Reshaping a minibinder for a Nitrospira MEKHLA domain

A leucine stands out at this binding site, its hydrophobic side chain projecting from a helix lined with positively charged residues. It belongs to the target, a MEKHLA domain-containing protein from Nitrospira sp.

The target sequence, which may be one domain of the protein: MESRPWSEPCIVEWSHRLMESYHYWIGQDLIDRAGDRKAQALRLFEASVVVVSHGVESDPILNYGNQGALDLWELSWEEFIQTPSRLTAEADDRTERRRMLEQAKLTGYFDGYRGVRISSTGKRFLVEQAVIWNVIDPAGHRIGQAAMFSQWSYLG

The starting design, a helical minibinder of 94 residues: GVRDLFERVLEIFKNMTEEKFEELEEVYEEIKEKLGDYLDEEELEDLEELLEMIGEDFDFDDPEAQDSYFYNIIRQSFIVILMEVILRYEEANQ

The two are predicted to dock like this:
């Protein structure tokens, strides 16, 4: 009856790619990896950290948000996965962008990210200490980009 | 209109080649011509830096370059800045 997007087979697989890619780049687990893939997908969806991702289109569309993300963006799952990522973000500060680009020449992730996001009702919030990483398939090809954070504050 | 510039930028970023980069530089000149009053100096410098990074650091000969994290950040940054400028333009010209 109630929507459970985390349980759909394609979302379970995407959740697995998020967690595998995070481990590949960062060397730590995004969440506790106990249980089968479906148990892990539920744990990611209900996690206290916020997790979002988008695909590889030239104008990327959001393709995953756990419960914390849906709450912050103020979108249902169905709305979230139809939303262009650019509509939910302000341009990054120049210093942050330069740090990201310098690191991106060396690796597929960035930690310590700081940036402003915008909910569907126009609320601006500052995300801090976020980790951004390339989502990769088993062959190592980029299939998306993801971010994880647990620190944010609304901007007035 | 100005949304046509945005769509052209999106199309260019789908498959970056030397020819598409030259086209992007031409589109950037159009952006400055049509939207220049809505770009502050910092945004102008930011867009030019992104173009410079493509010209200097993008490996046009590597078939995997389009999939790199480096390219993804450049594309996303360019797109977000351009959309903010377009929205300012549209709000002012309603």
């Amino acid at each position: 009856m109630e929507s459970r997007p985390w349980s759909e087979p394609c979302i379970v697989e995407w959740s697995h790619r998020l967690m595998e890619s995070y481990h590949y780049w960062i060397g730590q687990d995004l969440i506790d990896r106990a249980g089968d893939r479906k148990a892990q997908a539920l744990r990611l969806f209900e996690a206290s950290v916020v997790v979002v991702s988008h695909g590889v289109e030239s104008d990327p569309i959001l393709n995953y948000g756990n419960q914390g993300a849906l709450d912050l963006w103020e979108l249902s799952w169905e709305e979230f996965i139809q939303t262009p990522s650019r509509l939910t973000a302000e341009a990054d500060d120049r210093t942050e962008r330069r740090r990201m680009l310098e690191q991106a020449k060396l690796t597929g992730y960035f930690d310590g990210y700081r940036g402003v996001r915008i909910s569907s009702t126009g609320k601006r919030f500052l995300v801090e200490q976020a980790v951004i990483w390339n989502v990769i398939d088993p062959a190592g090809h980029r299939i998306g980009q993801a971010a994880m954070f647990s620190q944010w504050s609304y901007l007035g | 209109g100005v949304r046509d510039l945005f769509e052209r930028v999106l199309e260019i970023f789908k498959n970056m080649t030397e020819e598409k980069f030259e086209e992007l530089e031409e589109v950037y000149e159009e952006i400055k011509e049509k939207l220049g009053d809505y770009l502050d100096e910092e945004e102008l410098e930011d867009l030019e830096e992104l173009l410079e990074m493509i010209g200097e650091d993008f490996d046009f000969d590597d078939p995997e370059a389009q999939d790199s994290y480096f390219y993804n950040i450049i594309r996303q940054s360019f797109i977000v800045i351009l959309m903010e400028v377009i929205l300012r333009y549209e709000e002012a010209n309603q």

The leucine is target L101, and its charged neighbours are R94, R97, R98 and K105. Each step below alters the working design, meaning the best binder so far, and is judged against it. Every structure and outcome here comes from computer prediction, and none from a laboratory measurement.

Problem 1. Binder M83, on helix 4, only grazes target R86. What does M83->E do?

Solution. Predicted binding is stronger, and E83 joins the working design. The glutamate forms a salt bridge with target R86 and rests against both R86 and L87. Giving the arginine a charged partner probably outweighs any repulsion from binder R3, which now lies near it.

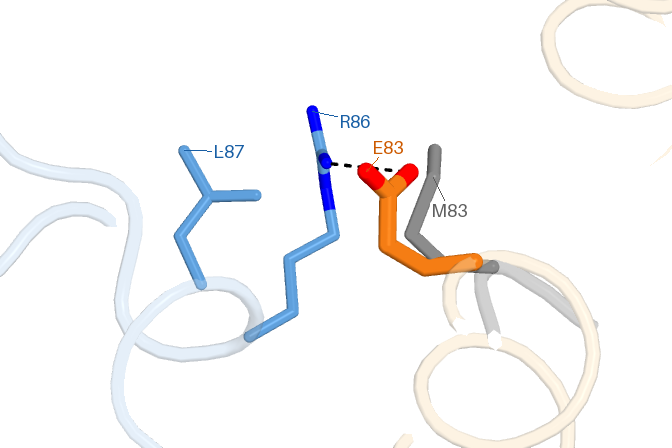
M83->E beside target R86 and L87, with the old side chain in gray, the new one in orange and target residues in blue. In every panel, a dashed line is a polar contact in that particular model; the text goes by what most predictions agree on, which may be fewer bonds.

Problem 2. On binder helix 3, D46 forms salt bridges with target R94 and R97, and E49 with target R97 and R98. How do D46->K and E49->W fare together?

Solution. The variant is a far poorer predicted binder and is dropped. It cannot be placed reliably on the target. A positive charge and a bulky ring plausibly suit these arginines badly, though their separate effects are unknown.

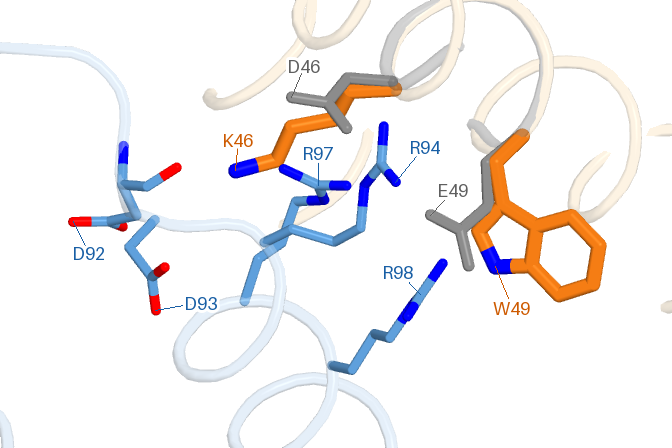
D46->K and E49->W, overlaid on the earlier pose, near target R94, R97 and R98.

Problem 3. Binder D46 lies against target R97 while pairing with it and R94. What follows from D46->E, which keeps the charge and adds a methylene group?

Solution. Predicted affinity is much lower, so D46 stays. No dependable pose shows the new contacts. Charge alone seems insufficient, and the shorter aspartate may hold its carboxylate just where both arginines can reach it.

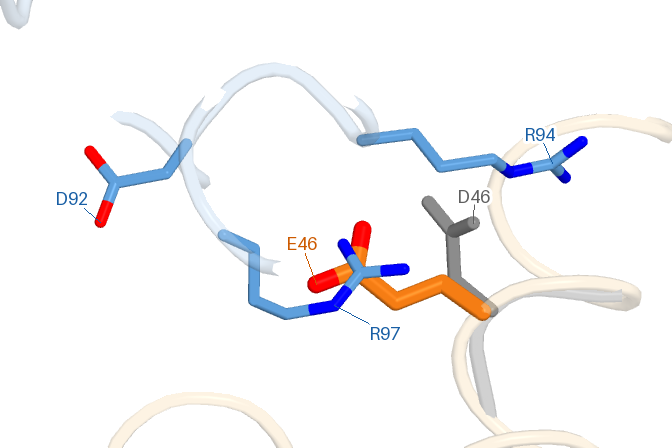
D46->E, overlaid on the earlier pose, with target D92, R94 and R97.

Problem 4. Binder K14, on helix 1, brushes S58 in a target loop. Does the charge reversal K14->E make a difference?

Solution. Predicted binding is about the same, and the working design keeps K14. The glutamate makes a hydrogen bond to target S58, which may be worth little more than the bonds to water it replaces.

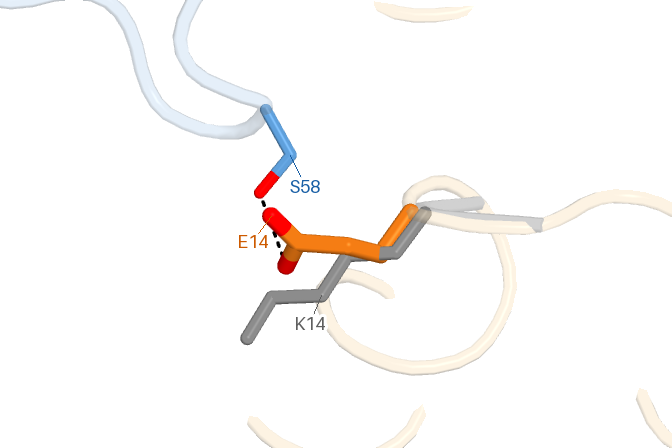
K14->E next to target S58.

Problem 5. Binder D46 bridges target R94 and R97, while V80, on binder helix 4, sits against target R86 and A91. What happens with D46->S and V80->A?

Solution. This variant is expected to be a weaker binder and is set aside. Its placement is uncertain. Serine cannot form salt bridges and alanine offers less surface than valine, so either substitution could contribute.

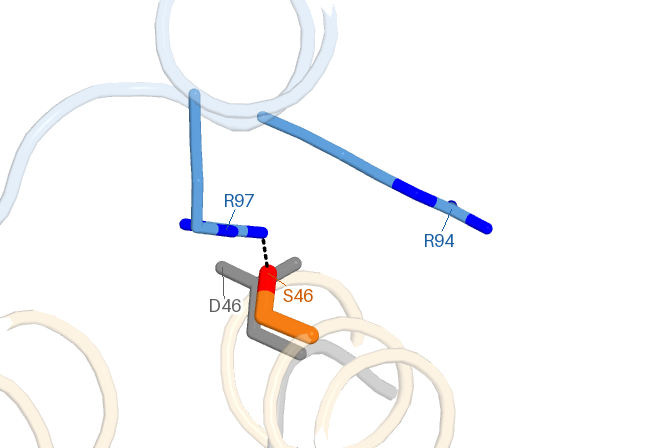
D46->S with target R94 and R97.

Problem 6. Binder E49 pairs with target R97 and R98. How does E49->Q, an amide of nearly the same shape, compare?

Solution. Predicted binding is far weaker, and E49 remains. There is no trustworthy pose to inspect, but since the size hardly changes, the lost negative charge is the likely cause.

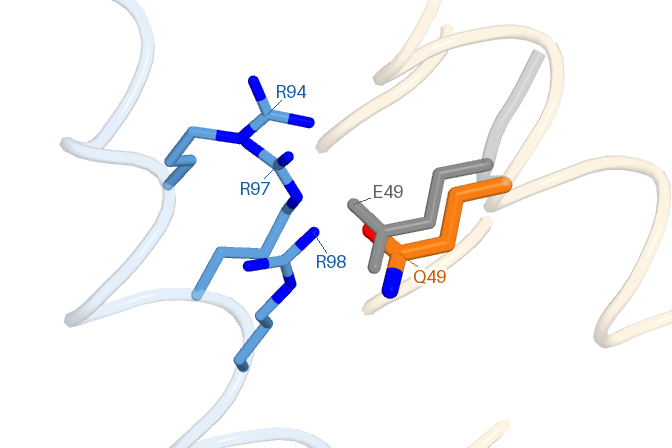
E49->Q among target R94, R97 and R98.

Problem 7. Binder I74, on helix 4, leans on target L101. What is the effect of I74->Y?

Solution. The result is a much poorer predicted binder, so isoleucine is retained. The complex has no well-defined arrangement. A long aromatic side chain with a polar tip may not fit the hydrophobic cluster around the target leucine.

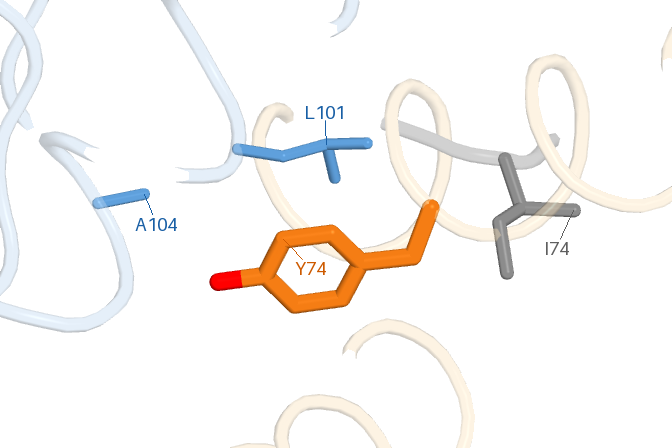
I74->Y near target L101 and A104.

Problem 8. Binder E42, on helix 3, has a backbone hydrogen bond to target R94. What does E42->L bring?

Solution. Predicted affinity is far lower, and the substitution is discarded. No reliable pose emerges. Leucine could make the same backbone bond, so that contact does not explain the loss; weaker attraction to the arginine-rich helix might.

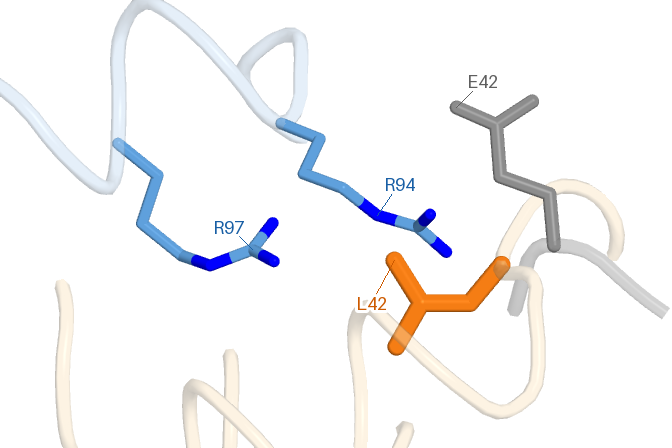
E42->L, overlaid on the earlier pose, beside target R94 and R97.

Problem 9. Binder N72, on helix 4, hydrogen bonds to target R142 and Q145 and presses against R142. How does N72->S turn out?

Solution. The variant is expected to be a much stronger binder, and S72 joins E83 in the working design. Serine keeps only the hydrogen bond to target R142, so added contacts cannot account for the gain. Perhaps the smaller side chain relieves crowding and lets the helix settle.

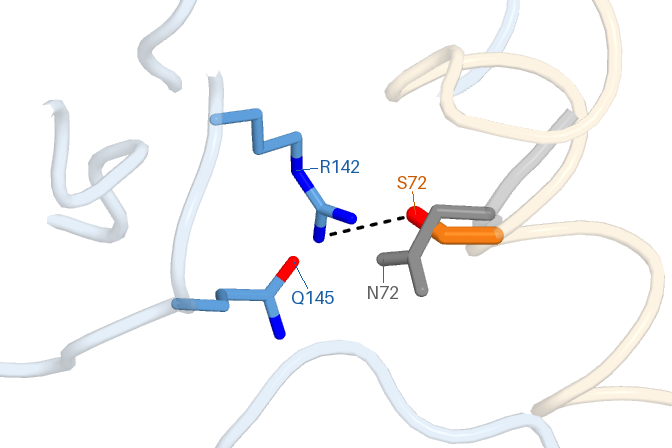
N72->S with target R142 and Q145.

Problem 10. Binder I79, also on helix 4, contacts target D59 and R86. What changes with I79->Y?

Solution. Predicted affinity is essentially unchanged, and I79 stays. Tyrosine keeps those contacts, reaches target S58 and hydrogen bonds to its backbone, as binder R75 now does too. The position appears to have room for a ring without profiting from it.

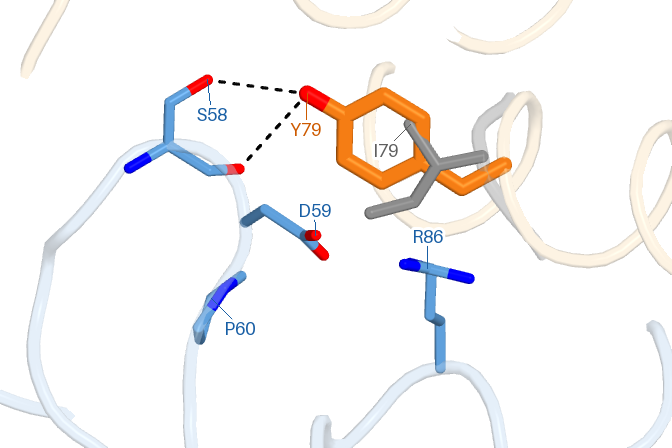
I79->Y beside target S58, D59, P60 and R86.

Problem 11. Binder Y38, in a loop, has no lasting contact with the target, and binder S72 hydrogen bonds to target R142. What do Y38->F and S72->N do together?

Solution. Predicted binding is much weaker, and neither is kept. Binder F38 likewise makes no steady contact, while N72 recovers its earlier contacts with target R142 and Q145. Step 9 isolates the opposite exchange at position 72, which makes asparagine the likely cause despite its extra hydrogen bonding.

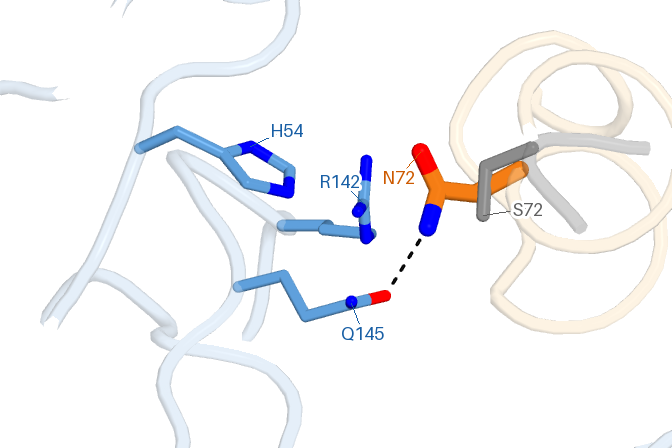
S72->N near target H54, R142 and Q145.

Problem 12. Binder E49 still forms salt bridges with target R97 and R98. What if it becomes hydrophobic, through E49->L?

Solution. This is a far poorer predicted binder, so the glutamate stays. Leucine lies against target R98, but the salt bridges are gone. Elsewhere, binder Q76 leaves target P60 and hydrogen bonds to target H54 and Q145. Together with step 6, this suggests that position 49 needs its charge.

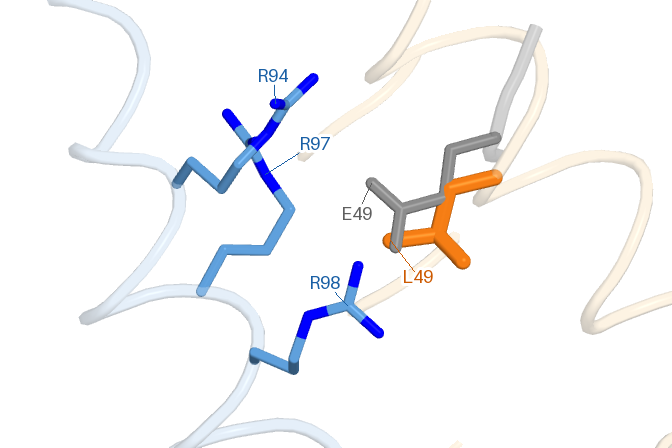
E49->L facing target R94, R97 and R98.

Problem 13. Binder L50, on helix 3, makes only glancing contact with target R97. How does L50->H fare?

Solution. Predicted affinity is much lower, and L50 is retained. Histidine sits more fully against target R97, while binder Q76 loses touch with target P60. The contacts offer no clear explanation, though a polar ring might disturb the binder's own packing.

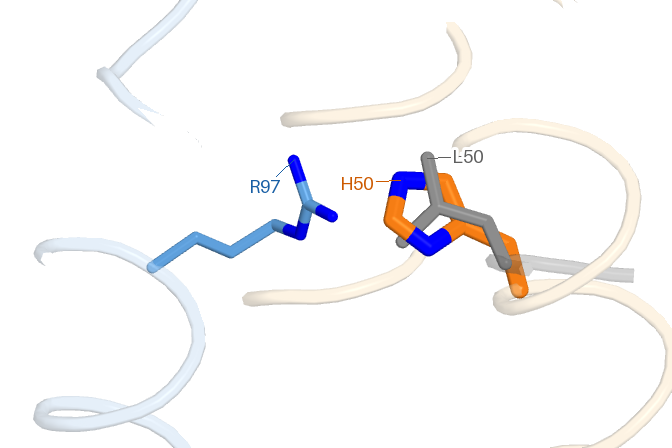
L50->H next to target R97.

Problem 14. On binder helix 4, I73 nestles against target M100 and L101, and R75 touches target S58 while lying near the like charge of target R142. What comes of I73->A with R75->K?

Solution. The variant is expected to be a far weaker binder and is not carried forward. Alanine scarcely reaches target M100 and L101, and lysine hydrogen bonds to the backbone of target E57. Lost hydrophobic packing is a plausible reason, but neither substitution is tested alone.

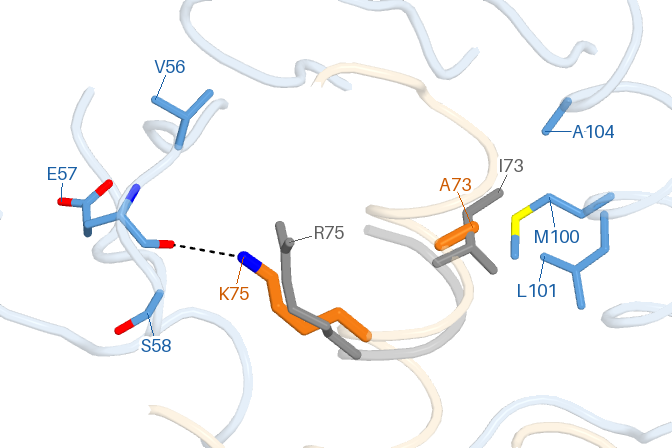
I73->A and R75->K with target E57, S58, M100 and L101.

Problem 15. Binder E42 retains its backbone hydrogen bond to target R94. What does E42->L do now that the working design has S72?

Solution. Once again predicted binding is far weaker, and E42 stays. This time the leucine can be located, and it hardly meets target R94; binder Q76 also slips off target P60. The same outcome in two backgrounds supports the idea that an acid here helps hold helix 3 against the arginines.

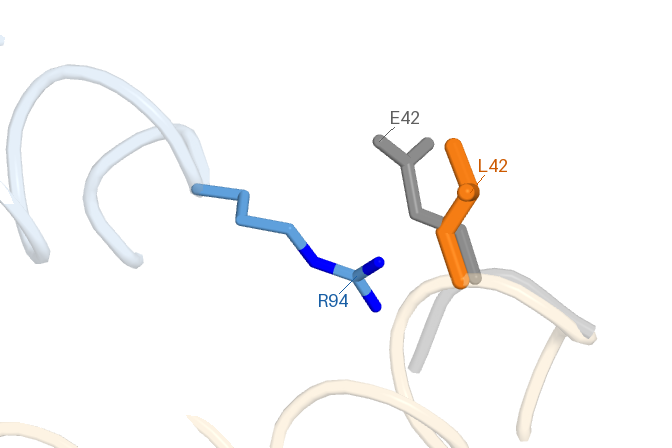
E42->L beside target R94.

Problem 16. Binder K14 lightly touches target S58, and Y69, on binder helix 4, rests on target A104, G108, Y109 and N134. What is the result of K14->E with Y69->F?

Solution. The pair gives a better predicted binder, and both enter the working design. Binder E14 contacts and hydrogen bonds to target S58, while F69 keeps the tyrosine's partners and adds target I132 and Q145. Binder E49 and D57 also settle against target R98 and K105, respectively. Since K14->E alone changes little in step 4, losing the hydroxyl may be what helps, by letting the ring seat better. That earlier background differs, however, and Y69->F is never tried alone.

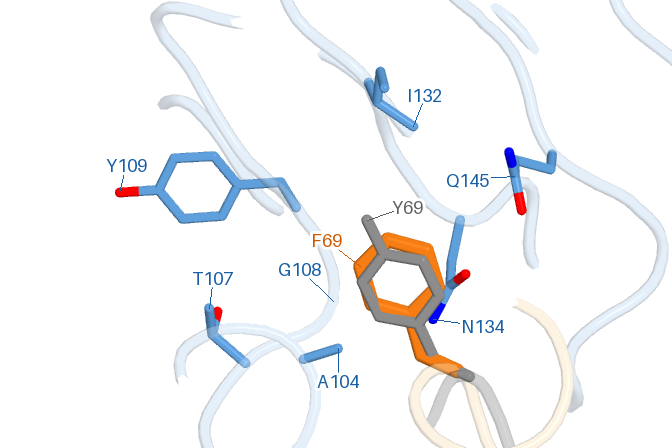
Y69->F among target A104, G108, Y109, I132, N134 and Q145.

Problem 17. Binder F6, on helix 1, lies against target R86, and D67, in a binder loop, just reaches target R142. How do F6->L and D67->K perform?

Solution. Predicted affinity is far lower, and both are rejected. Leucine only skims target R86, and binder E83 loses its packing there too. Binder K67 makes a backbone hydrogen bond to target R142 but brings a positive charge near it. Either the missing ring or that repulsion could be responsible.

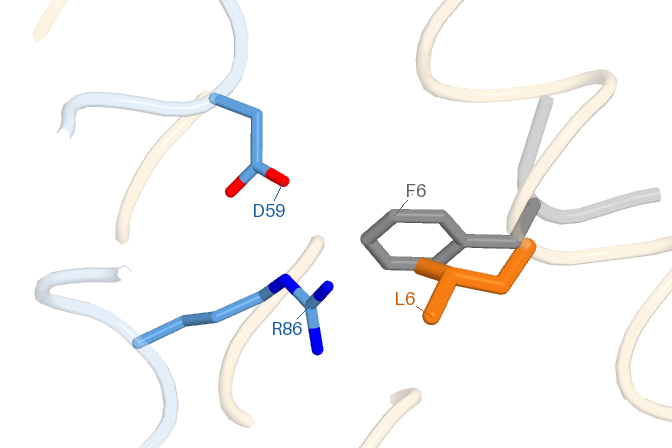
F6->L near target D59 and R86.

The best design overall is the one from step 16, carrying K14->E, Y69->F, N72->S and M83->E. It is expected to be a much stronger binder than the starting design, and its interface is predicted with confidence.

Its sequence: GVRDLFERVLEIFENMTEEKFEELEEVYEEIKEKLGDYLDEEELEDLEELLEMIGEDFDFDDPEAQDSFFYSIIRQSFIVILEEVILRYEEANQ

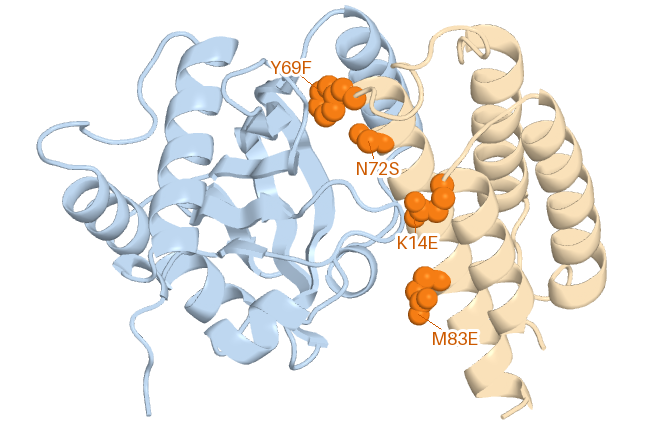
The whole final complex, with the target in pale blue, the binder in pale orange and the side chains that differ from the start as orange spheres.

Against this target, the predictions favor acids facing the arginines: binder E42, D46 and E49 along target R94, R97 and R98, and binder E83 at target R86. Length appears to matter as well as charge, with aspartate preferred at position 46. Binder E45 and D57 add modelled salt bridges to target R94 and K105, though neither is varied.

Around target L101, the favored design presents hydrophobic M53, F70, I73 and I74, with binder F69 on the neighbouring patch by target Y109 and I132. It places a small serine at position 72, opposite target R142, and keeps binder F6 and L50. Binder positions 14 and 79 tolerate the alternatives tried. The predictions argue against removing the tested helix 3 acids, putting tyrosine at 74 or histidine at 50, and choosing a side chain merely because it adds a hydrogen bond.